Mutating a minibinder against an Actinomycetales protein

The target, an unannotated protein from an Actinomycetales bacterium, possibly a single domain of it: MAKAYEISVWKPHVGKRADFMKNWDEIAKIFKEIGVSDIKILEGVAGKDVGHIVIIQTFKNLTDNGKINDAIGENAKVKAWMKKHAKDDFATMISHDLYADA

The starting binder, 78 residues long: MKKISSWGLFFLRKFLERALLRLLDSSSLEEISKAVDEQLKNMIGEDASELRLSEPVIVTVNGKRFRLSKDLKVERID

Backbone model:
């Protein structure tokens, strides 16, 4: 059973890193309640992503990823969070990609 | 012109990737565009048909290339 990973890379705006991290702290709790297996928040230390934040959402497999993303799209807490925060302009998303264990 | 926010783009990518991975027959592209539009509209509470990307998004799934236009329309481009 191959785990799946959604990986997004973000560039915080000058002076907005802490605000961006608070955004993710909040939405990550909601995603975990819905069933996302784990969420790691990484900082680029060397290489092409120095100064970027890398978010890794882990799922049991690709089928679970699909089921949980469907649930996220219908979830009232996610919708309420977006109503409050969708216009927050704290970072630019550089990439968003989906992976599975090889 | 309404530019999609970074959070809007994040959920758009989730929904688009989900929809394209389920596509077994490319004849359903108009349905994918509609589904992504409806999901995004539901998530952010805005008319997604008025939202624009700053640039088109290219996604590759199963060796096939798709383009999401600035006005959120999905087309196959390979």
């Amino acid at each position: 059973m191959a785990k799946a990973y959604e990986i997004s890379v973000w560039k915080p705006h000058v002076g907005k890193r802490a605000d961006f991290m608070k955004n993710w702290d909040e939405i990550a709790k909601i995603f975990k309640e819905i069933g996302v297996s784990d969420i790691k928040i990484l900082e680029g230390v060397a290489g092409k992503d120095v100064g970027h934040i890398v978010i890794i959402q882990t799922f049991k497999n690709l089928t679970d990823n699909g089921k949980i993303n469907d649930a996220i799209g219908e979830n009232a807490k996610v919708k309420a969070w977006m109503k409050k925060h969708a216009k927050d302009d704290f970072a630019t998303m550089i990439s968003h990609d989906l992976y599975a264990d090889a | 012109m309404k530019k999609i926010s970074s959070w809007g783009l994040f959920f758009l990518r989730k929904f688009l990737e989900r929809a394209l991975l389920r596509l077994l027959d490319s004849s359903s592209l108009e349905e994918i565009s509609k589904a992504v539009d409806e999901q995004l509209k539901n998530m952010i509470g805005e008319d997604a048909s008025e939202l624009r990307l700053s640039e088109p998004v290219i996604v590759t799934v199963n060796g096939k290339r798709f383009r999401l236009s600035k006005d959120l329309k999905v087309e196959r481009i390979d």

The site is a largely hydrophobic surface formed by the target's helices and strands, including its Trp24, Phe31, Met82 and Met93, with polar residues such as Glu6, Asp70 and His96 alongside. The binder lays its first helix here, with further contacts from its second. All structures and binding effects below are predicted by computation, and none is measured. Each mutant is made from, and compared with, the current lead, initially the starting binder.

1. Binder Arg18, which lies against target Gly66 and forms a salt bridge with Asp70, is changed to Phe. Predicted binding is reduced, and the mutation is dropped. The binder shifts, the new ring meeting target Glu6, His96, Asp97 and Leu98. These contacts apparently cannot repay the lost charge pair and disturbed packing.

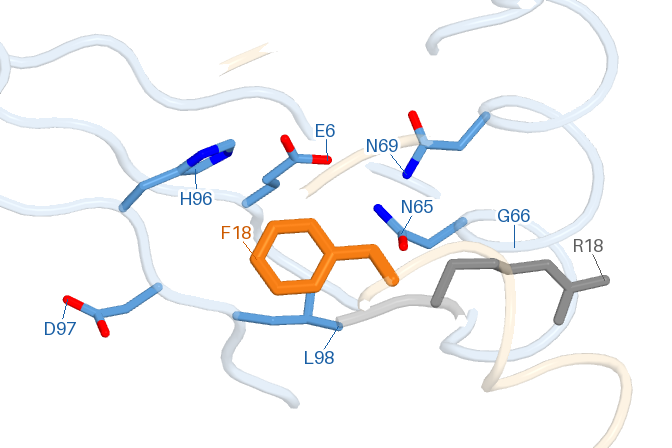
Arg18 to Phe near target Glu6, Gly66 and His96, with the old side chain gray, the new one orange and target residues blue. Each close-up shows one of several predicted models, with close polar atoms joined by dashes; only those that persist from model to model count as bonds in the text.

2. This mutant combines Phe10 to Tyr and Phe11 to Ile in the first helix. Phe10 sits among target Trp10, Trp24, Phe31, Met93 and His96, and Phe11 against target Phe31, Ile72, Val78 and Met82. Predicted binding is essentially unchanged, so the current lead stays. Tyr10 keeps the packing and hydrogen-bonds to target Gln57, while Ile11 retains only Met82. A smaller hydrophobic residue seems tolerable at 11, at least beside Tyr10.

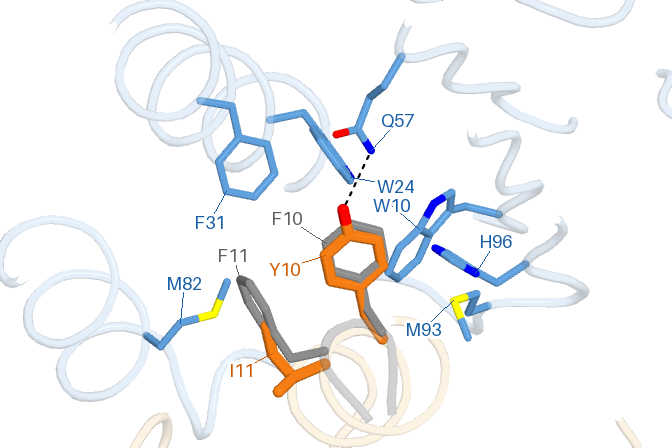
Phe10 to Tyr and Phe11 to Ile, with target Trp24, Phe31, Gln57 and Met82.

3. Arg13 to Asp replaces a first-helix residue that rests on target His96 and hydrogen-bonds to its backbone. The mutant is set aside with reduced predicted binding. Asp13 still contacts His96, but the backbone bond goes, as does binder Glu17's bond to that histidine. A negative charge near target Asp97 may also be unfavorable.

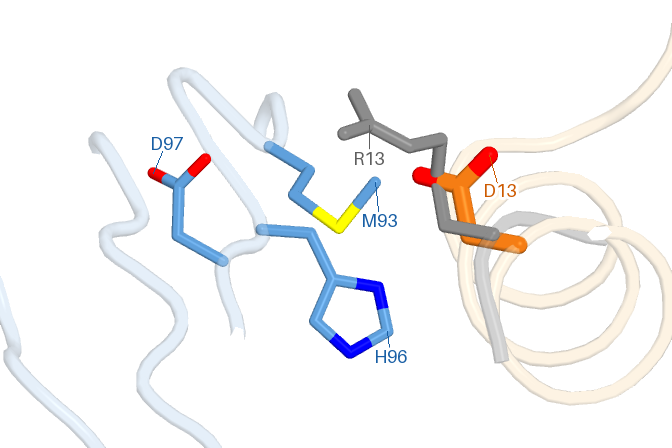
Arg13 to Asp, with target Met93, His96 and Asp97.

4. Glu46, in the binder's third helix, has no stable contact with the target and becomes Gly. Predicted binding is about the same, and Glu stays. Glycine makes no steady contact either, so the interface probably has little to lose here.

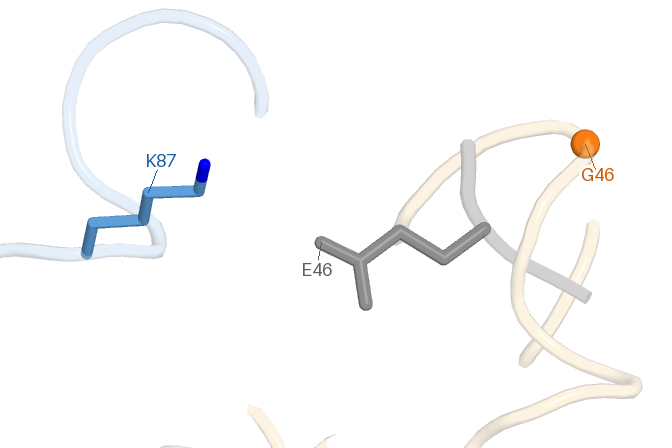
Glu46 to Gly, with target Lys87.

5. Ile44 to Phe alters a second-helix residue that only grazes target Met82. Predicted binding is improved, and this mutant becomes the current lead. Phe44 packs against Met82, and binder Trp7 gains contact with target Trp10. The larger ring likely covers a methionine surface that isoleucine could scarcely reach.

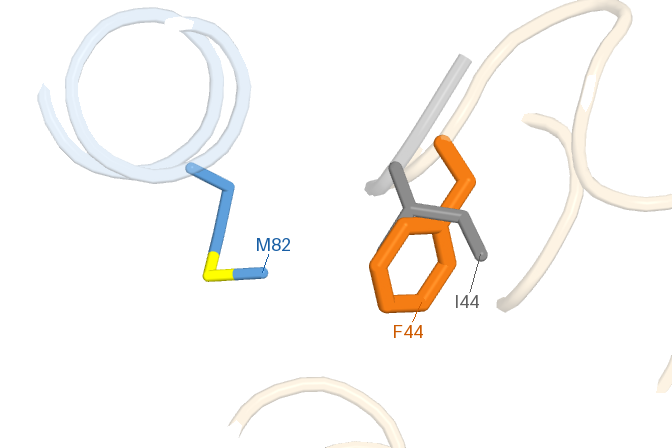
Ile44 to Phe, with target Met82.

6. Next come Leu9 to Arg and Phe10 to Trp. Leu9 leans on target Met93, and Phe10 occupies the aromatic pocket beside it. Predicted binding is sharply reduced, and neither mutation is kept. Arg9 hardly reaches Met93. The new tryptophan keeps the old ring's partners, but binder Trp7 and Lys14 lose hydrogen bonds to target Asn23 and Gln57, respectively. Lost hydrophobic cover, crowding or both could be responsible.

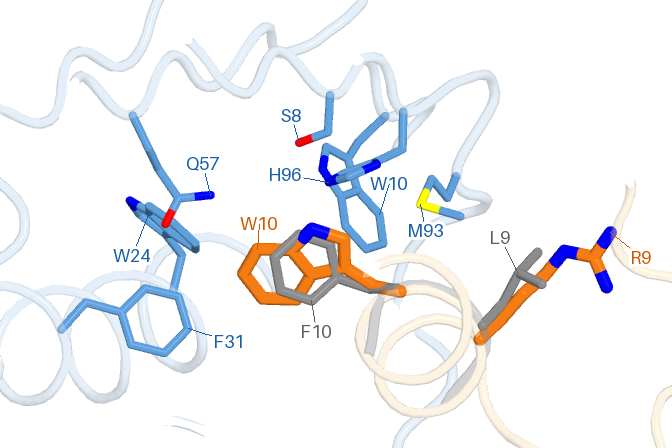
Leu9 to Arg and Phe10 to Trp, with target Trp10, Trp24, Phe31 and Met93.

7. Phe10 to Tyr is now made alone, in the pocket lined by target Trp10, Trp24 and Phe31. It leaves predicted binding unchanged and is not adopted. The hydroxyl again bonds to target Gln57, while binder Lys14 loses its own bond there, suggesting an exchange with no net gain.

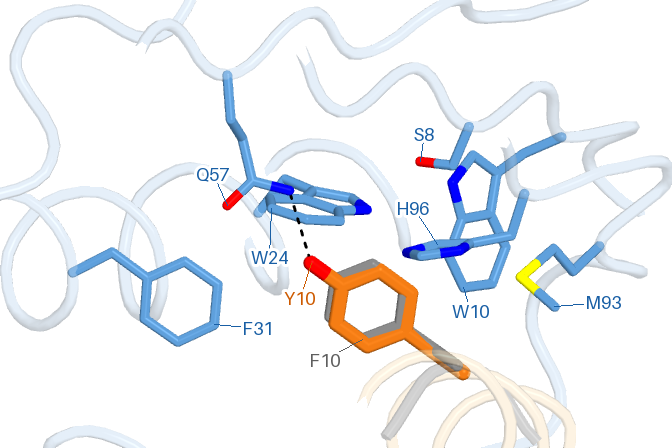
Phe10 to Tyr, with target Trp10, Trp24, Phe31 and Gln57.

8. Lys14 to Arg is paired with Leu21 to Met, both in the first helix. Lys14 forms a salt bridge with target Glu6, hydrogen-bonds to Gln57 and Asn69, and lies against Phe31; Leu21 brushes target Leu98. With predicted binding reduced, the current lead stands. Arg14 preserves the polar bonds but leaves Phe31, and Met21 packs against Leu98. Arginine's broader tip may fit less well, though either mutation could be the cause.

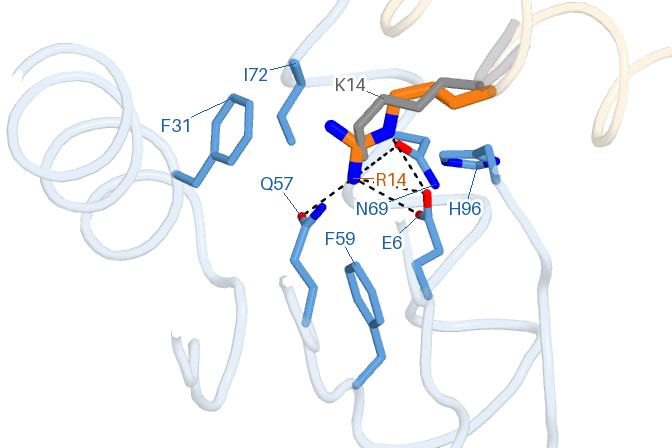
Lys14 to Arg, with target Glu6, Phe31, Gln57 and Asn69.

9. Here the mutations are Phe11 to Ser and Glu17 to Gln. Phe11 nestles among target Phe31, Ile72, Val78 and Met82, while Glu17 hydrogen-bonds to target His96. Predicted binding is greatly reduced, and both are discarded. Ser11 makes only glancing contact with Met82, and Gln17 bonds to the His96 backbone. Leaving a small polar group in a hydrophobic hollow is the likelier cost, though it is not tested alone.

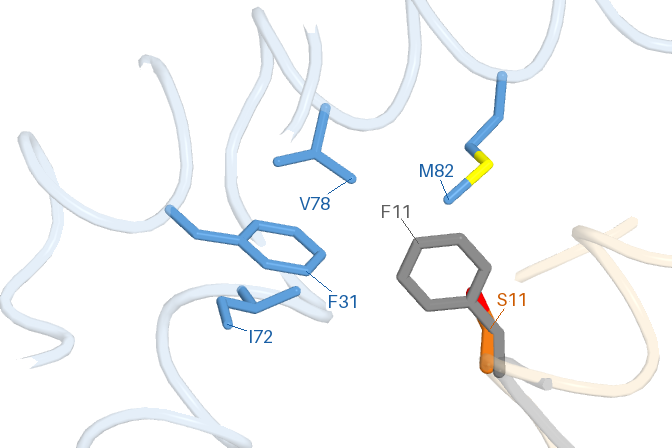
Phe11 to Ser, with target Phe31, Ile72, Val78 and Met82.

10. Phe11 to Val and Lys14 to His change the ring in that hollow and the partner of target Glu6. A large reduction in predicted binding follows, and the current lead remains. The mutant has no reliably modelled placement, so its contacts cannot explain the result. Losing bulk and positive charge together is a plausible cause.

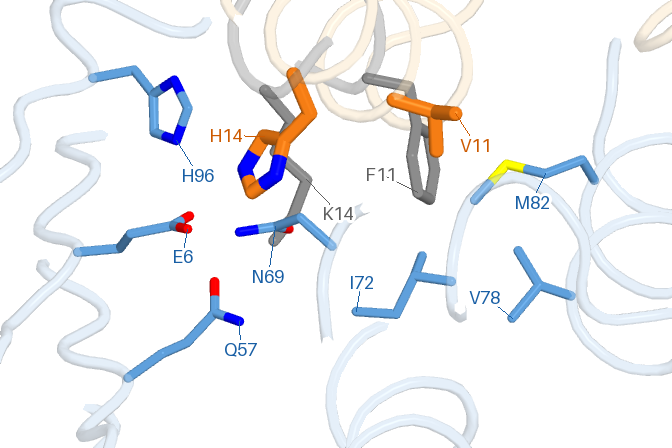
Phe11 to Val and Lys14 to His, with target Glu6, Asn69, Ile72 and Met82.

11. Ser26 to Thr falls in a binder loop that makes no lasting target contact. Predicted binding is unchanged, and Ser is retained. Threonine also stays clear of the target, so its extra methyl presumably has nothing to pack against there.

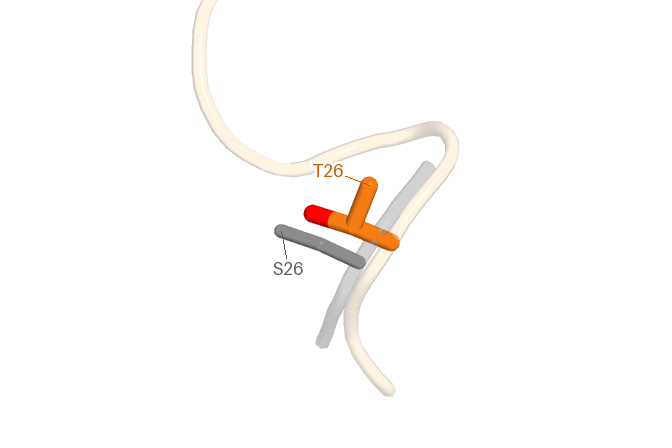
Ser26 to Thr, with no target residue close enough to draw.

12. Ser5, just before the binder's first helix, hydrogen-bonds to the backbone of target Ala86 and is changed to Ala. Predicted binding holds steady, and the mutation is not carried forward. Ala5 only skims target Ala86 and Asp88. The lost bond seems dispensable, perhaps because water can replace it.

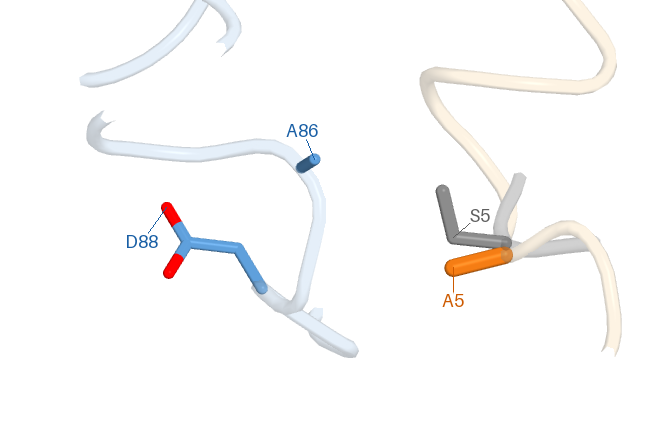
Ser5 to Ala, with target Ala86 and Asp88.

13. Gly8 to Glu accompanies Asp37 to Ser. Gly8, in the first helix, scarcely touches target Met82, and Asp37, in the second, has no steady target contact. The pair improves predicted binding and enters the current lead. Glu8 merely grazes target Met82 and Ala86, and Ser37 gains no partner, so the contacts leave the gain unexplained. Replacing glycine may steady the helix.

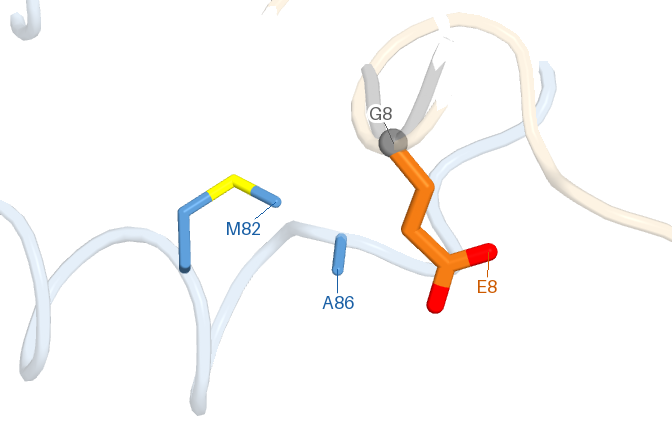
Gly8 to Glu, with target Met82 and Ala86.

14. Glu8 to Ala and Lys14 to Glu alter, respectively, a light contact with target Met82 and Ala86 and the salt bridge to target Glu6. Predicted binding is reduced, so both are left behind. Ala8 just brushes Met82. Glu14 still bonds to target Asn69 but puts its negative charge near Glu6. Repulsion probably contributes, although the two mutations are not separated.

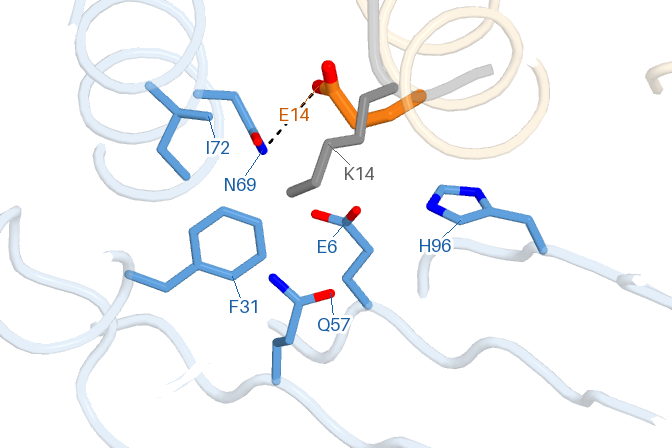
Lys14 to Glu, with target Glu6, Gln57 and Asn69.

15. This mutant carries Glu17 to His and Val57 to Ile. Glu17 hydrogen-bonds to target His96, while Val57, in a binder strand, has no regular target contact. Predicted binding is improved, making this the current lead. His17 packs against target Asp97, binder Phe10 gains a backbone hydrogen bond to His96, and Ile57 remains off the interface. Removing an acid near Asp97 may help, but neither mutation can be credited alone.

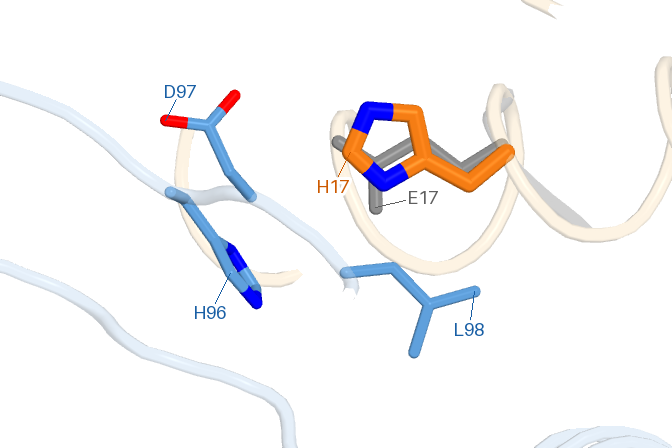
Glu17 to His, with target His96, Asp97 and Leu98.

16. Glu8 to Asp is combined with Leu21 to Phe. In the current lead, Glu8 forms a salt bridge with target Lys87, and Leu21 lightly touches target Leu98. Predicted binding is strongly reduced, and neither is adopted. Asp8 loses the bridge, Phe21 meets target Leu62, and binder Trp7 loses its packing against target Met82 and Ala86. The shorter acid may fall short of Lys87, or the new ring may nudge the helix.

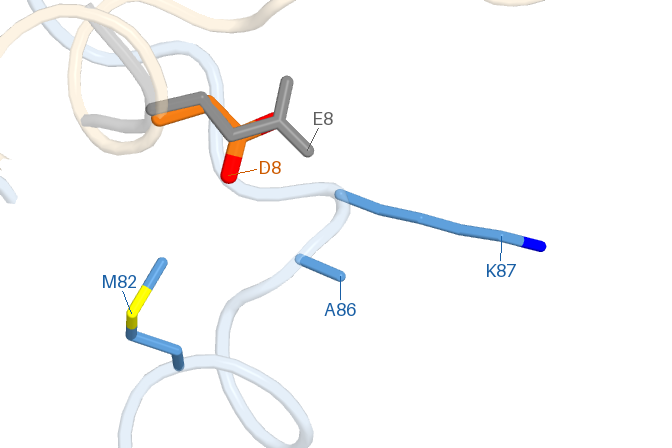
Glu8 to Asp, with target Met82, Ala86 and Lys87.

The best design overall is mutant 15, carrying Gly8 to Glu, Glu17 to His, Asp37 to Ser, Ile44 to Phe and Val57 to Ile. Its interface is confidently modelled, and its predicted binding is greatly improved over the start.

Its sequence: MKKISSWELFFLRKFLHRALLRLLDSSSLEEISKAVSEQLKNMFGEDASELRLSEPIIVTVNGKRFRLSKDLKVERID

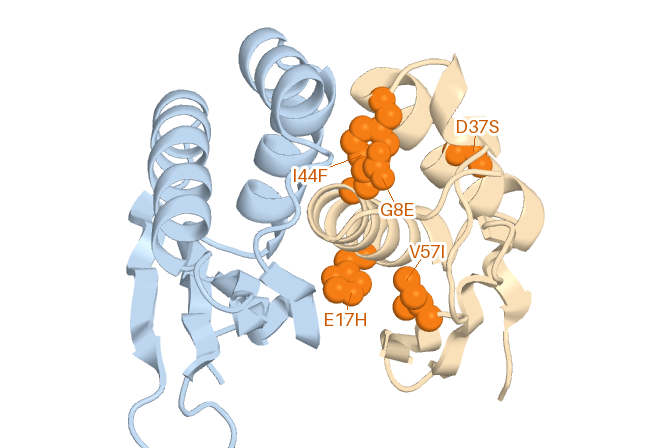
The final complex, with the target pale blue, the binder pale orange and side chains that differ from the start as orange spheres.

The predictions favor a hydrophobic helix face built on binder Trp7, Leu9, Phe10 and Phe11, although Trp7 is never mutated. Position 10 accepts Phe or Tyr, and position 11 appears to need a sizeable hydrophobic side chain, with Ile tolerated alongside Tyr10. From the second helix, Phe44 joins Met43 in covering target Met82 and is the only gain traced to a single mutation.

Around this core, the predictions favor binder Arg13 by target His96 and Asp97, Lys14 by target Glu6, and Arg18 by target Asp70. Binder Glu8 near target Lys87 and His17 against target Asp97 also feature, each having arrived with another mutation. They argue against Asp at 13 and Phe at 18 and, less certainly because these come from paired mutations, against replacing Lys14, shrinking 11 to Ser or Val, or combining Arg9 with Trp10 or Asp8 with Phe21.